Designing a minibinder against a bacterial universal stress protein

The target is a bacterial universal stress protein.

Target sequence: MTLQYKRILVAIDGSKEADWAFKKSLEIAKRNEAALNLIYVVDTRSYSAMTKSVPDPEDRIFDHGKELLNNYKKDALASGISSVHVYAVPGSPEKVISRDYAKRLDIDLIVCGAQGLNAVEQYILGSVSQHIVSSSPCDVLVVRREQKTEE

Starting binder sequence: SAEEVLRRLARRFDGPMSFEQFVQLILEAERSASPEERRIFRDFFDVIPIGKGGEITAEHFARALDILLSQ

A model of the two together, with the target as the first chain:
């Protein structure tokens, strides 16, 4: 049995959908003995335009992203993942994840969460996921649901 | 069993298909599926990767099967 994923990139944004993606990526990384890379993309252009009146807004955004990533890193290490790296990066999610970091880190699987789907449309890709899939140099796993802890 | 259910689905997979074609395959299989079978299809859909160009290949199907059945 040969799952071949060696380097996984997980999109983190603080949403519960990203939390679901992270949890699924732990299962995959453990099984594959893969390196886990967690990325938080900060749209500093949009944030800067909205928060010009706040001193050092970029520092606070990156600090928040770094804290969130470090919490996930602690969880991954506690679950037994031996190689975990984190990246807080300015830019747009599609460009940073699929066009830049997936290539830069030689990623063979991107894991991301889906945007608010209802039960009727659970098989439809959200717009962010579709952009990542269409531009990705590697396999993409879109995680749509909370893991089934109560069933 | 989940393996038996997914093997039946696999028989209808005869080559690379688009994500949209895969969704149609799942929807068609669900038409006569029990609630348990629908749950198995949902779990499978949640672990199947989408390859470059939006294609799902037999290898992707096999990878997803392996992920789901060995949990």
């Amino acid at each position: 049995m040969t799952l071949q994923y060696k380097r996984i990139l997980v999109a983190i944004d603080g949403s519960k959908e990203a939390d679901w993606a992270f949890k699924k990526s732990l299962e995959i990384a453990k099984r594959n003995e893969a390196a886990l890379n967690l990325i938080y993309v900060v749209d500093t252009r949009s944030y800067s335009a909205m928060t010009k009146s706040v001193p050092d807004p970029e520092d606070r955004i990156f600090d928040h992203g770094k804290e969130l990533l470090n919490n996930y890193k602690k969880d991954a290490l506690a679950s037994g993942i031996s190689s975990v790296h984190v990246y807080a990066v300015p830019g747009s999610p599609e460009k940073v994840i699929s066009r830049d970091y997936a290539k830069r880190l030689d990623i063979d699987l991107i894991v991301c969460g889906a945007q608010g789907l209802n039960a009727v449309e659970q098989y439809i890709l959200g717009s962010v996921s579709q952009h990542i899939v269409s531009s990705s140099p590697c396999d993409v796993l879109v995680v749509r649901r909370e893991q089934k802890t109560e069933e | 069993s989940a393996e038996e259910v997914l093997r039946r689905l696999a028989r209808r997979f005869d080559g690379p298909m688009s994500f949209e074609q895969f969704v149609q395959l799942i929807l068609e299989a669900e038409r006569s599926a029990s609630p348990e079978e629908r749950r198995i299809f949902r779990d499978f859909f949640d672990v199947i990767p989408i390859g470059k160009g939006g294609e799902i290949t037999a290898e992707h199907f096999a990878r997803a099967l392996d992920i789901l059945l060995s949990q």

All structures here are computed, so every effect on binding is a prediction, not a measurement.

Step 1 changes the binder's I50→W, and the predicted effect is negative. I50 sits in a loop, where its side chain rests against target V133 and its backbone hydrogen-bonds to that of target V140. With tryptophan, the model cannot place the binder reliably. The large ring may not fit where the backbones come so close. The starting design remains the baseline.

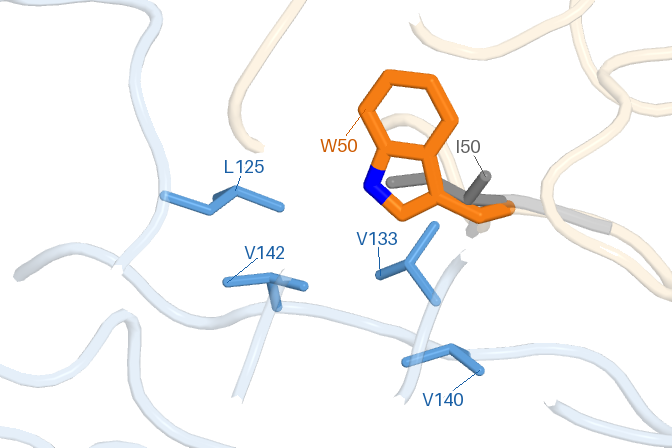
I50→W near target V133 and V140, with the old side chain in gray, the new one in orange and target residues in blue. In every panel, a dashed line is a polar contact in that particular model; the text counts only contacts that most of the models share.

Step 2 makes P49→V, and the binder is predicted to bind more tightly. Both residues lie against target D139 from the same loop. Elsewhere, binder D46 gains a salt bridge with target R144, and binder R42 moves away from the like-charged target R145. Valine favors an extended backbone, which may suit a loop running beside a target strand. V49 joins the baseline.

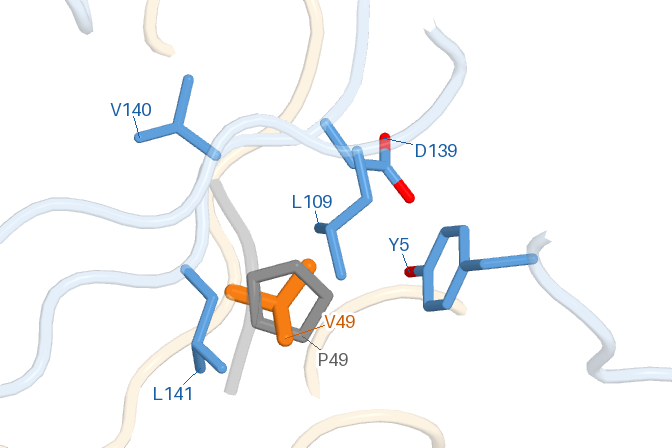
P49→V with target Y5, D139, V140 and L141.

Step 3, E36→K, leaves predicted binding about the same. Neither side chain at this helix 3 position makes a lasting contact with the target, which probably explains why reversing the charge matters so little. Binder D46 loses some packing against target R144 at no evident cost. The baseline keeps E36.

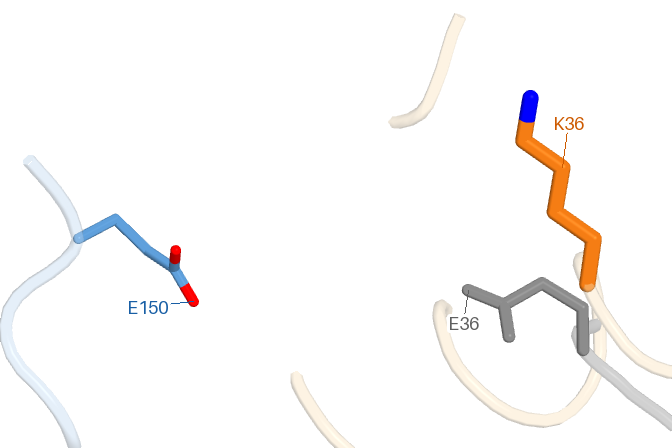
E36→K with target E150.

Step 4 tries E36→R, and the predicted effect is neutral. Arginine finds no steady partner on the target either. Three charged side chains now perform alike here, and E36 stays.

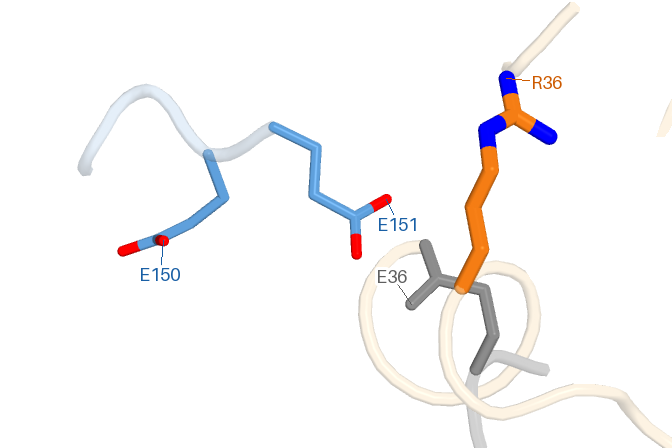
E36→R with target E150 and E151.

Step 5 combines V47→L and K52→P, with a positive predicted effect. In helix 3, V47 lies against target Q147, whereas leucine just grazes target L141. In the loop, K52 contacts target P137, and proline reaches both P137 and C138. Binder D46 loses its salt bridge with target R144. Proline may stiffen the loop in a useful shape, but neither change is tested alone, so the credit is shared. Both enter the baseline.

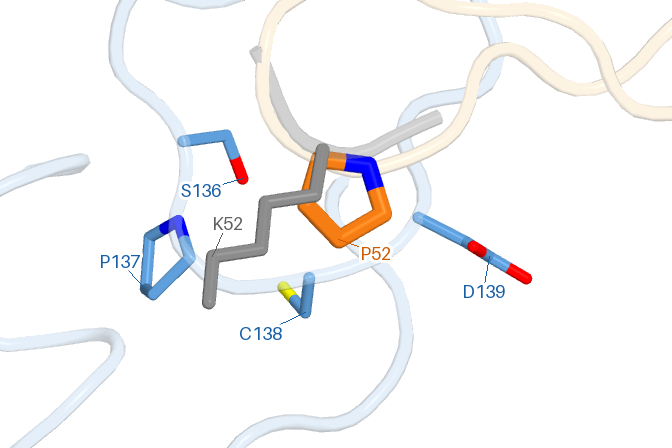
K52→P with target S136, P137, C138 and D139.

With step 6, G51→S, the design is predicted to bind much more tightly. The loop glycine brushes target V133, C138 and D139, and serine brushes only D139, so local contacts do not explain the gain. The binder settles into a new position, however. Its F19 reaches target V142, and its E30 trades a hydrogen bond with target Y123 for a salt bridge with target R144. Binder F45 leaves Y123, and binder G54 loses a backbone hydrogen bond with target V133. Serine is less flexible than glycine and may steer the loop toward this arrangement. S51 is carried forward.

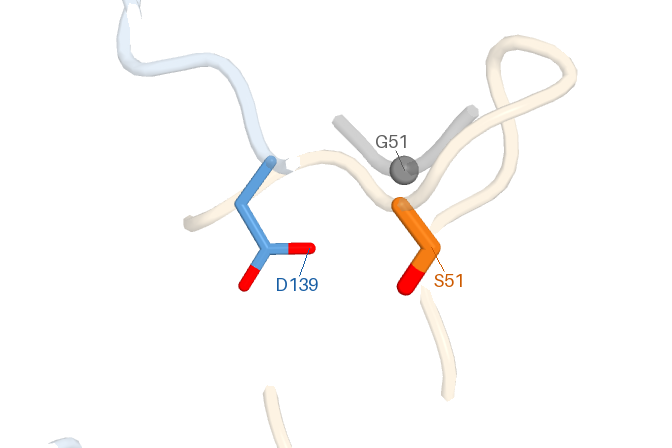
G51→S with target D139.

Step 7 makes R42→Q, and the predicted effect is strongly negative. R42, in helix 3, sits near target R144, so removing its charge might seem helpful. Yet glutamine only skims target Q122, Y123 and R145, and the binder moves. Its F19 and F45 both leave target V142, and its E30 returns from target R144 to Y123. Arginine may support the baseline arrangement indirectly, though its own contacts do not show how. R42 is retained.

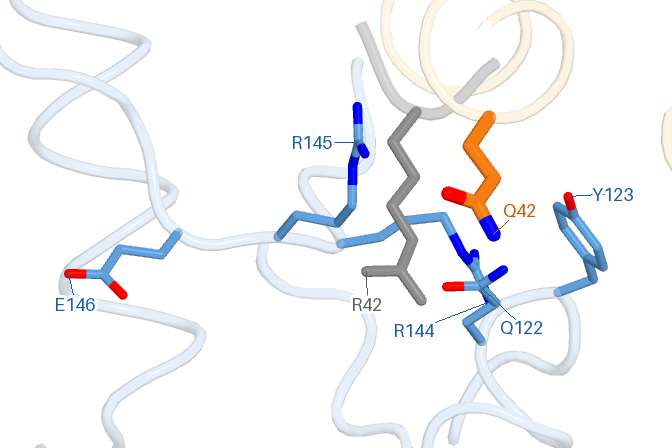
R42→Q with target Q122, Y123, R144 and R145.

After step 8, L27→Q, the binder is predicted to bind more weakly. Both side chains reach from helix 2 to target Y123, but a polar amide is probably a poorer partner for the ring than leucine. Binder I50 also loses its side-chain contact with target V140. The baseline keeps L27.

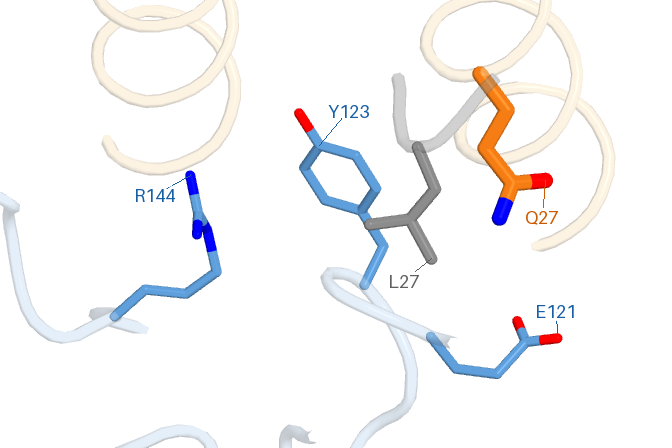
L27→Q with target E121, Y123 and R144.

Step 9 pairs F19→Y with I48→T, and the design is predicted to bind far more weakly. F19, in helix 2, nestles among target L125, V133 and V142. Tyrosine keeps only L125 of these and hydrogen-bonds to target R144 and the backbone of target Y123. In the loop, I48 lightly touches target V140 and L141, and threonine only L141. The binder shifts, losing both its E30 salt bridge and the contact between its F45 and target V142. Both changes add polarity near hydrophobic residues, but this step cannot separate their effects. Neither is kept.

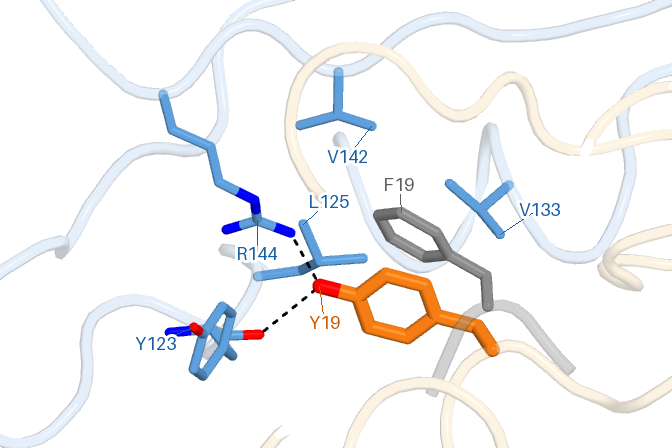
F19→Y with target Y123, L125, V133, V142 and R144.

Step 10 makes F19→Y alone, with a negative predicted effect. Tyrosine forms the same two hydrogen bonds and again leaves target V133 and V142, while the binder moves and its E30 salt bridge breaks. The hydroxyl seems to fit this hydrophobic patch poorly, even when it finds polar partners. The loss is smaller than in step 9, suggesting that I48→T adds a cost there. F19 stays.

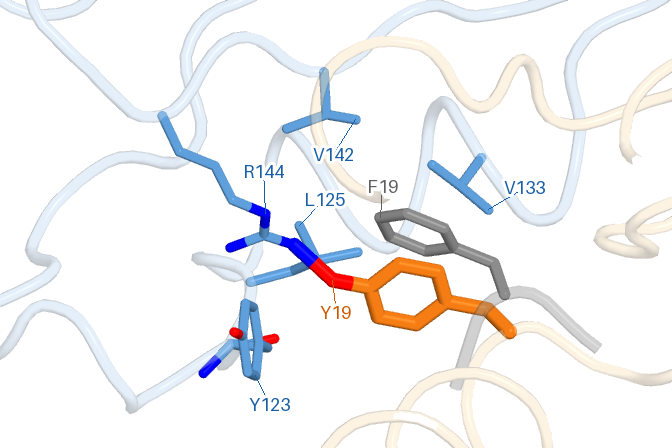
F19→Y on its own, with target Y123, L125, V133, V142 and R144.

Step 11 brings F45→L and S70→A, and the predicted effect is strongly negative. F45, in helix 3, lies against target V142 and R144, whereas leucine meets target Y123 instead. S70, in helix 4, has no stable contact, while alanine touches target R31 and hydrogen-bonds to it through the backbone. The binder is displaced, its F19 leaving target V133 and V142 and its E30 leaving R144. The new contacts apparently do not make up for these losses, and the baseline stands.

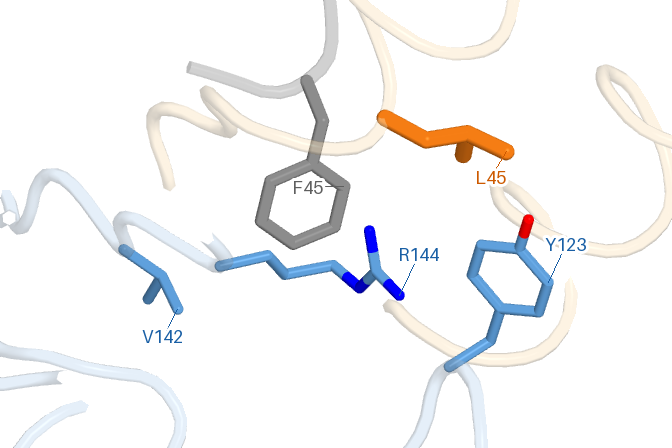
F45→L with target Y123, V142 and R144.

In step 12, F45→L by itself, the binder is predicted to bind much more weakly. Leucine again moves to target Y123, and the binder's F19 and E30 lose the same partners, although its D46 gains a salt bridge and a backbone hydrogen bond with target R144. This change is therefore enough for a large loss without S70→A. A broad aromatic face probably spans target V142 and R144 in a way leucine cannot. F45 is kept.

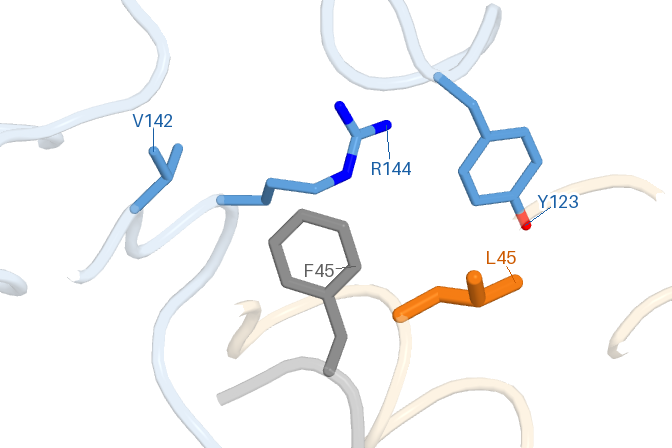
F45→L on its own, with target Y123, V142 and R144.

Step 13 tries R39→Y, and the predicted effect is large and negative. R39, in helix 3, has no persistent target contact, and tyrosine only grazes target R145. Even so, binder F19 loses target V142, and binder E30 switches from target R144 to Y123. The contacts at position 39 do not explain this, which shows that a residue can matter without touching the target. R39 remains.

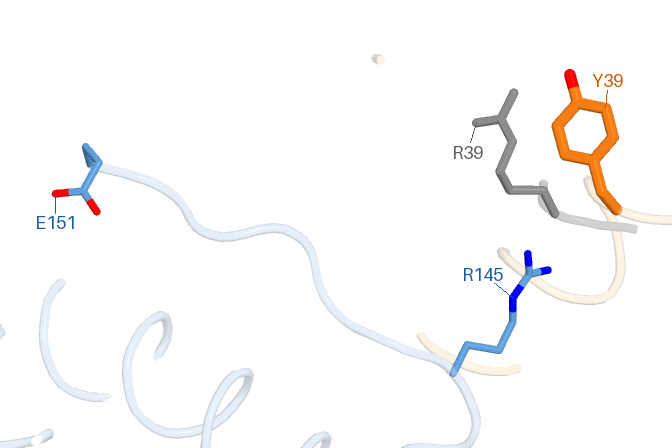
R39→Y with target R145 and E151.

With step 14, G53→Y, the design is predicted to bind far more weakly. The loop glycine passes close to target V133, S134 and S136, and with tyrosine no dependable placement emerges. There may be no room for a ring, or the loop may need a backbone shape that favors glycine. The baseline keeps G53.

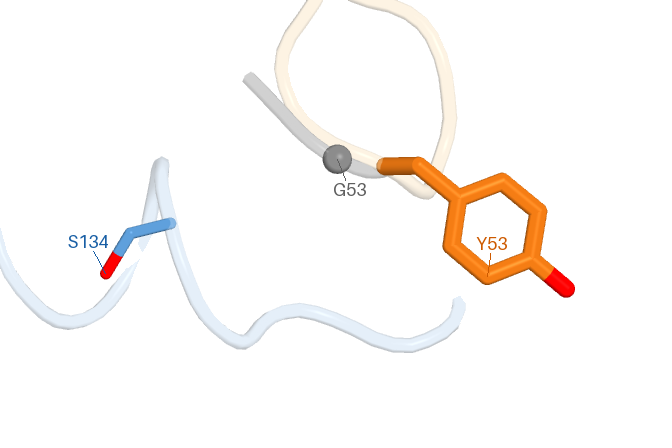
G53→Y near target S134, with the variant overlaid on the baseline's pose.

Step 15 makes V49→P, and the predicted effect is strongly negative. Proline still contacts target D139, but the binder moves, and its F19 leaves target V133 while both F19 and F45 leave V142. This agrees with step 2, now with the later changes in place. Since both residues touch the same partner, the difference probably lies in the loop's backbone shape. V49 stays.

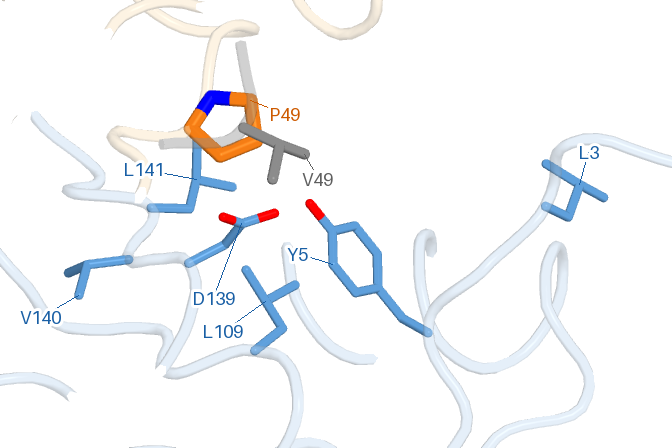
V49→P with target Y5, D139, V140 and L141.

Step 16, F45→P, gives a binder predicted to bind much more weakly. Proline makes a backbone hydrogen bond to target R144 but loses the ring's packing against V142 and R144. As with leucine, the binder shifts, its F19 leaves target V133 and V142, and its E30 salt bridge breaks. The missing ring is the likely common cause, and proline may also distort helix 3. The baseline is unchanged.

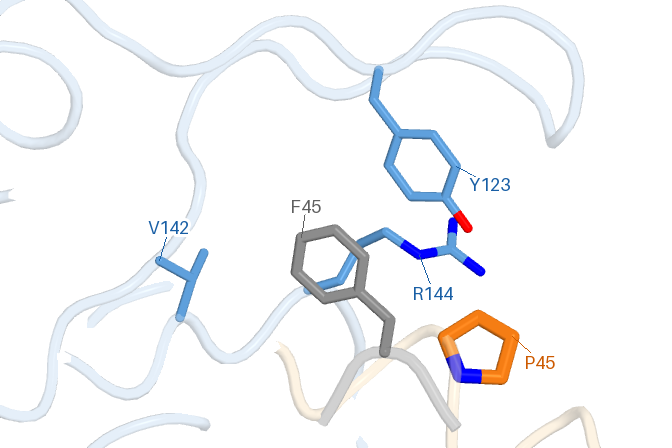
F45→P with target Y123, V142 and R144.

Step 17 combines F19→Y and I50→V, with a strongly negative predicted effect. This time tyrosine keeps target L125 and V133 but still loses V142. Valine preserves the backbone hydrogen bond with target V140 but gives up isoleucine's side-chain contacts with V133 and V140. The binder moves, and its E30 salt bridge is lost again. The result is worse than for F19→Y alone, suggesting that valine is too short, although it is not tested separately. Neither change is kept.

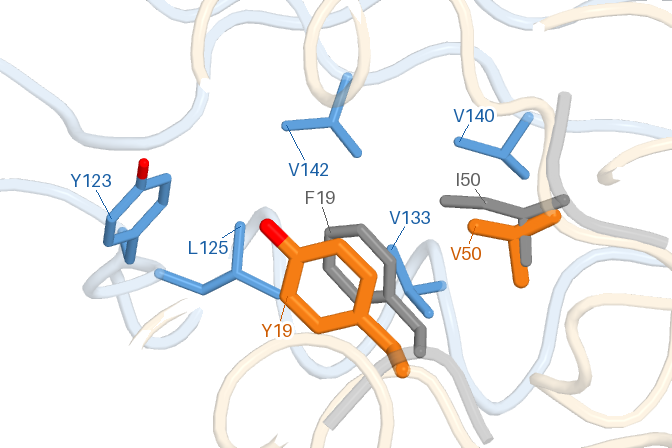
F19→Y and I50→V with target Y123, L125, V133, V140 and V142.

The best design overall comes from step 6 and carries V47→L, P49→V, G51→S and K52→P. It is predicted to bind much more tightly than the starting design, and its interface is modeled with confidence.

Final binder sequence: SAEEVLRRLARRFDGPMSFEQFVQLILEAERSASPEERRIFRDFFDLIVISPGGEITAEHFARALDILLSQ

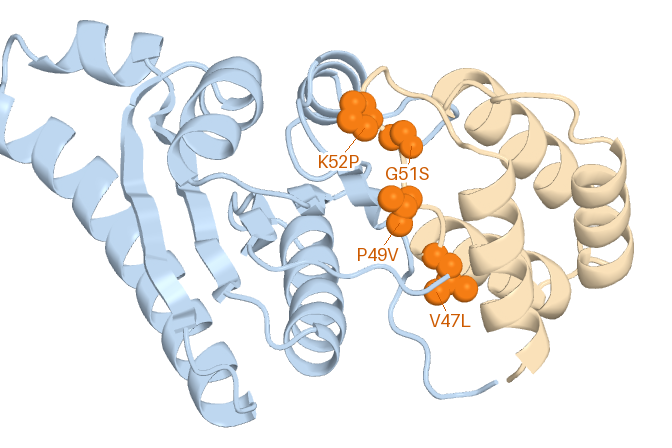
The final complex, with the target in pale blue, the binder in pale orange and side chains that differ from the start as orange spheres.

For this target, the predictions favor hydrophobic coverage of L125, V133, V140 and V142. The binder supplies it with phenylalanine at 19 and 45 and isoleucine at 50, whose backbone also pairs with target V140. Leucine at 27 suits target Y123. Acidic residues face the target's arginines: binder E30 pairs with R144 and D43 with R145, while D46 hydrogen-bonds to the backbone of both. In the loop, the predictions favor valine at 49, serine at 51 and glycine at 53, with proline at 52 and the nearby leucine at 47 supported only as a pair. Arginine is preferred over the replacements tried at 39 and 42, while position 36 tolerates either charge.

The predictions disfavor bulky rings at 50 and 53, added polarity at 19 and 27, proline at 49, and loss of the ring at 45. Many designs predicted to bind more weakly gain new hydrogen bonds while losing contact with target V142 and the salt bridge from binder E30 to target R144, so those two interactions appear especially worth preserving.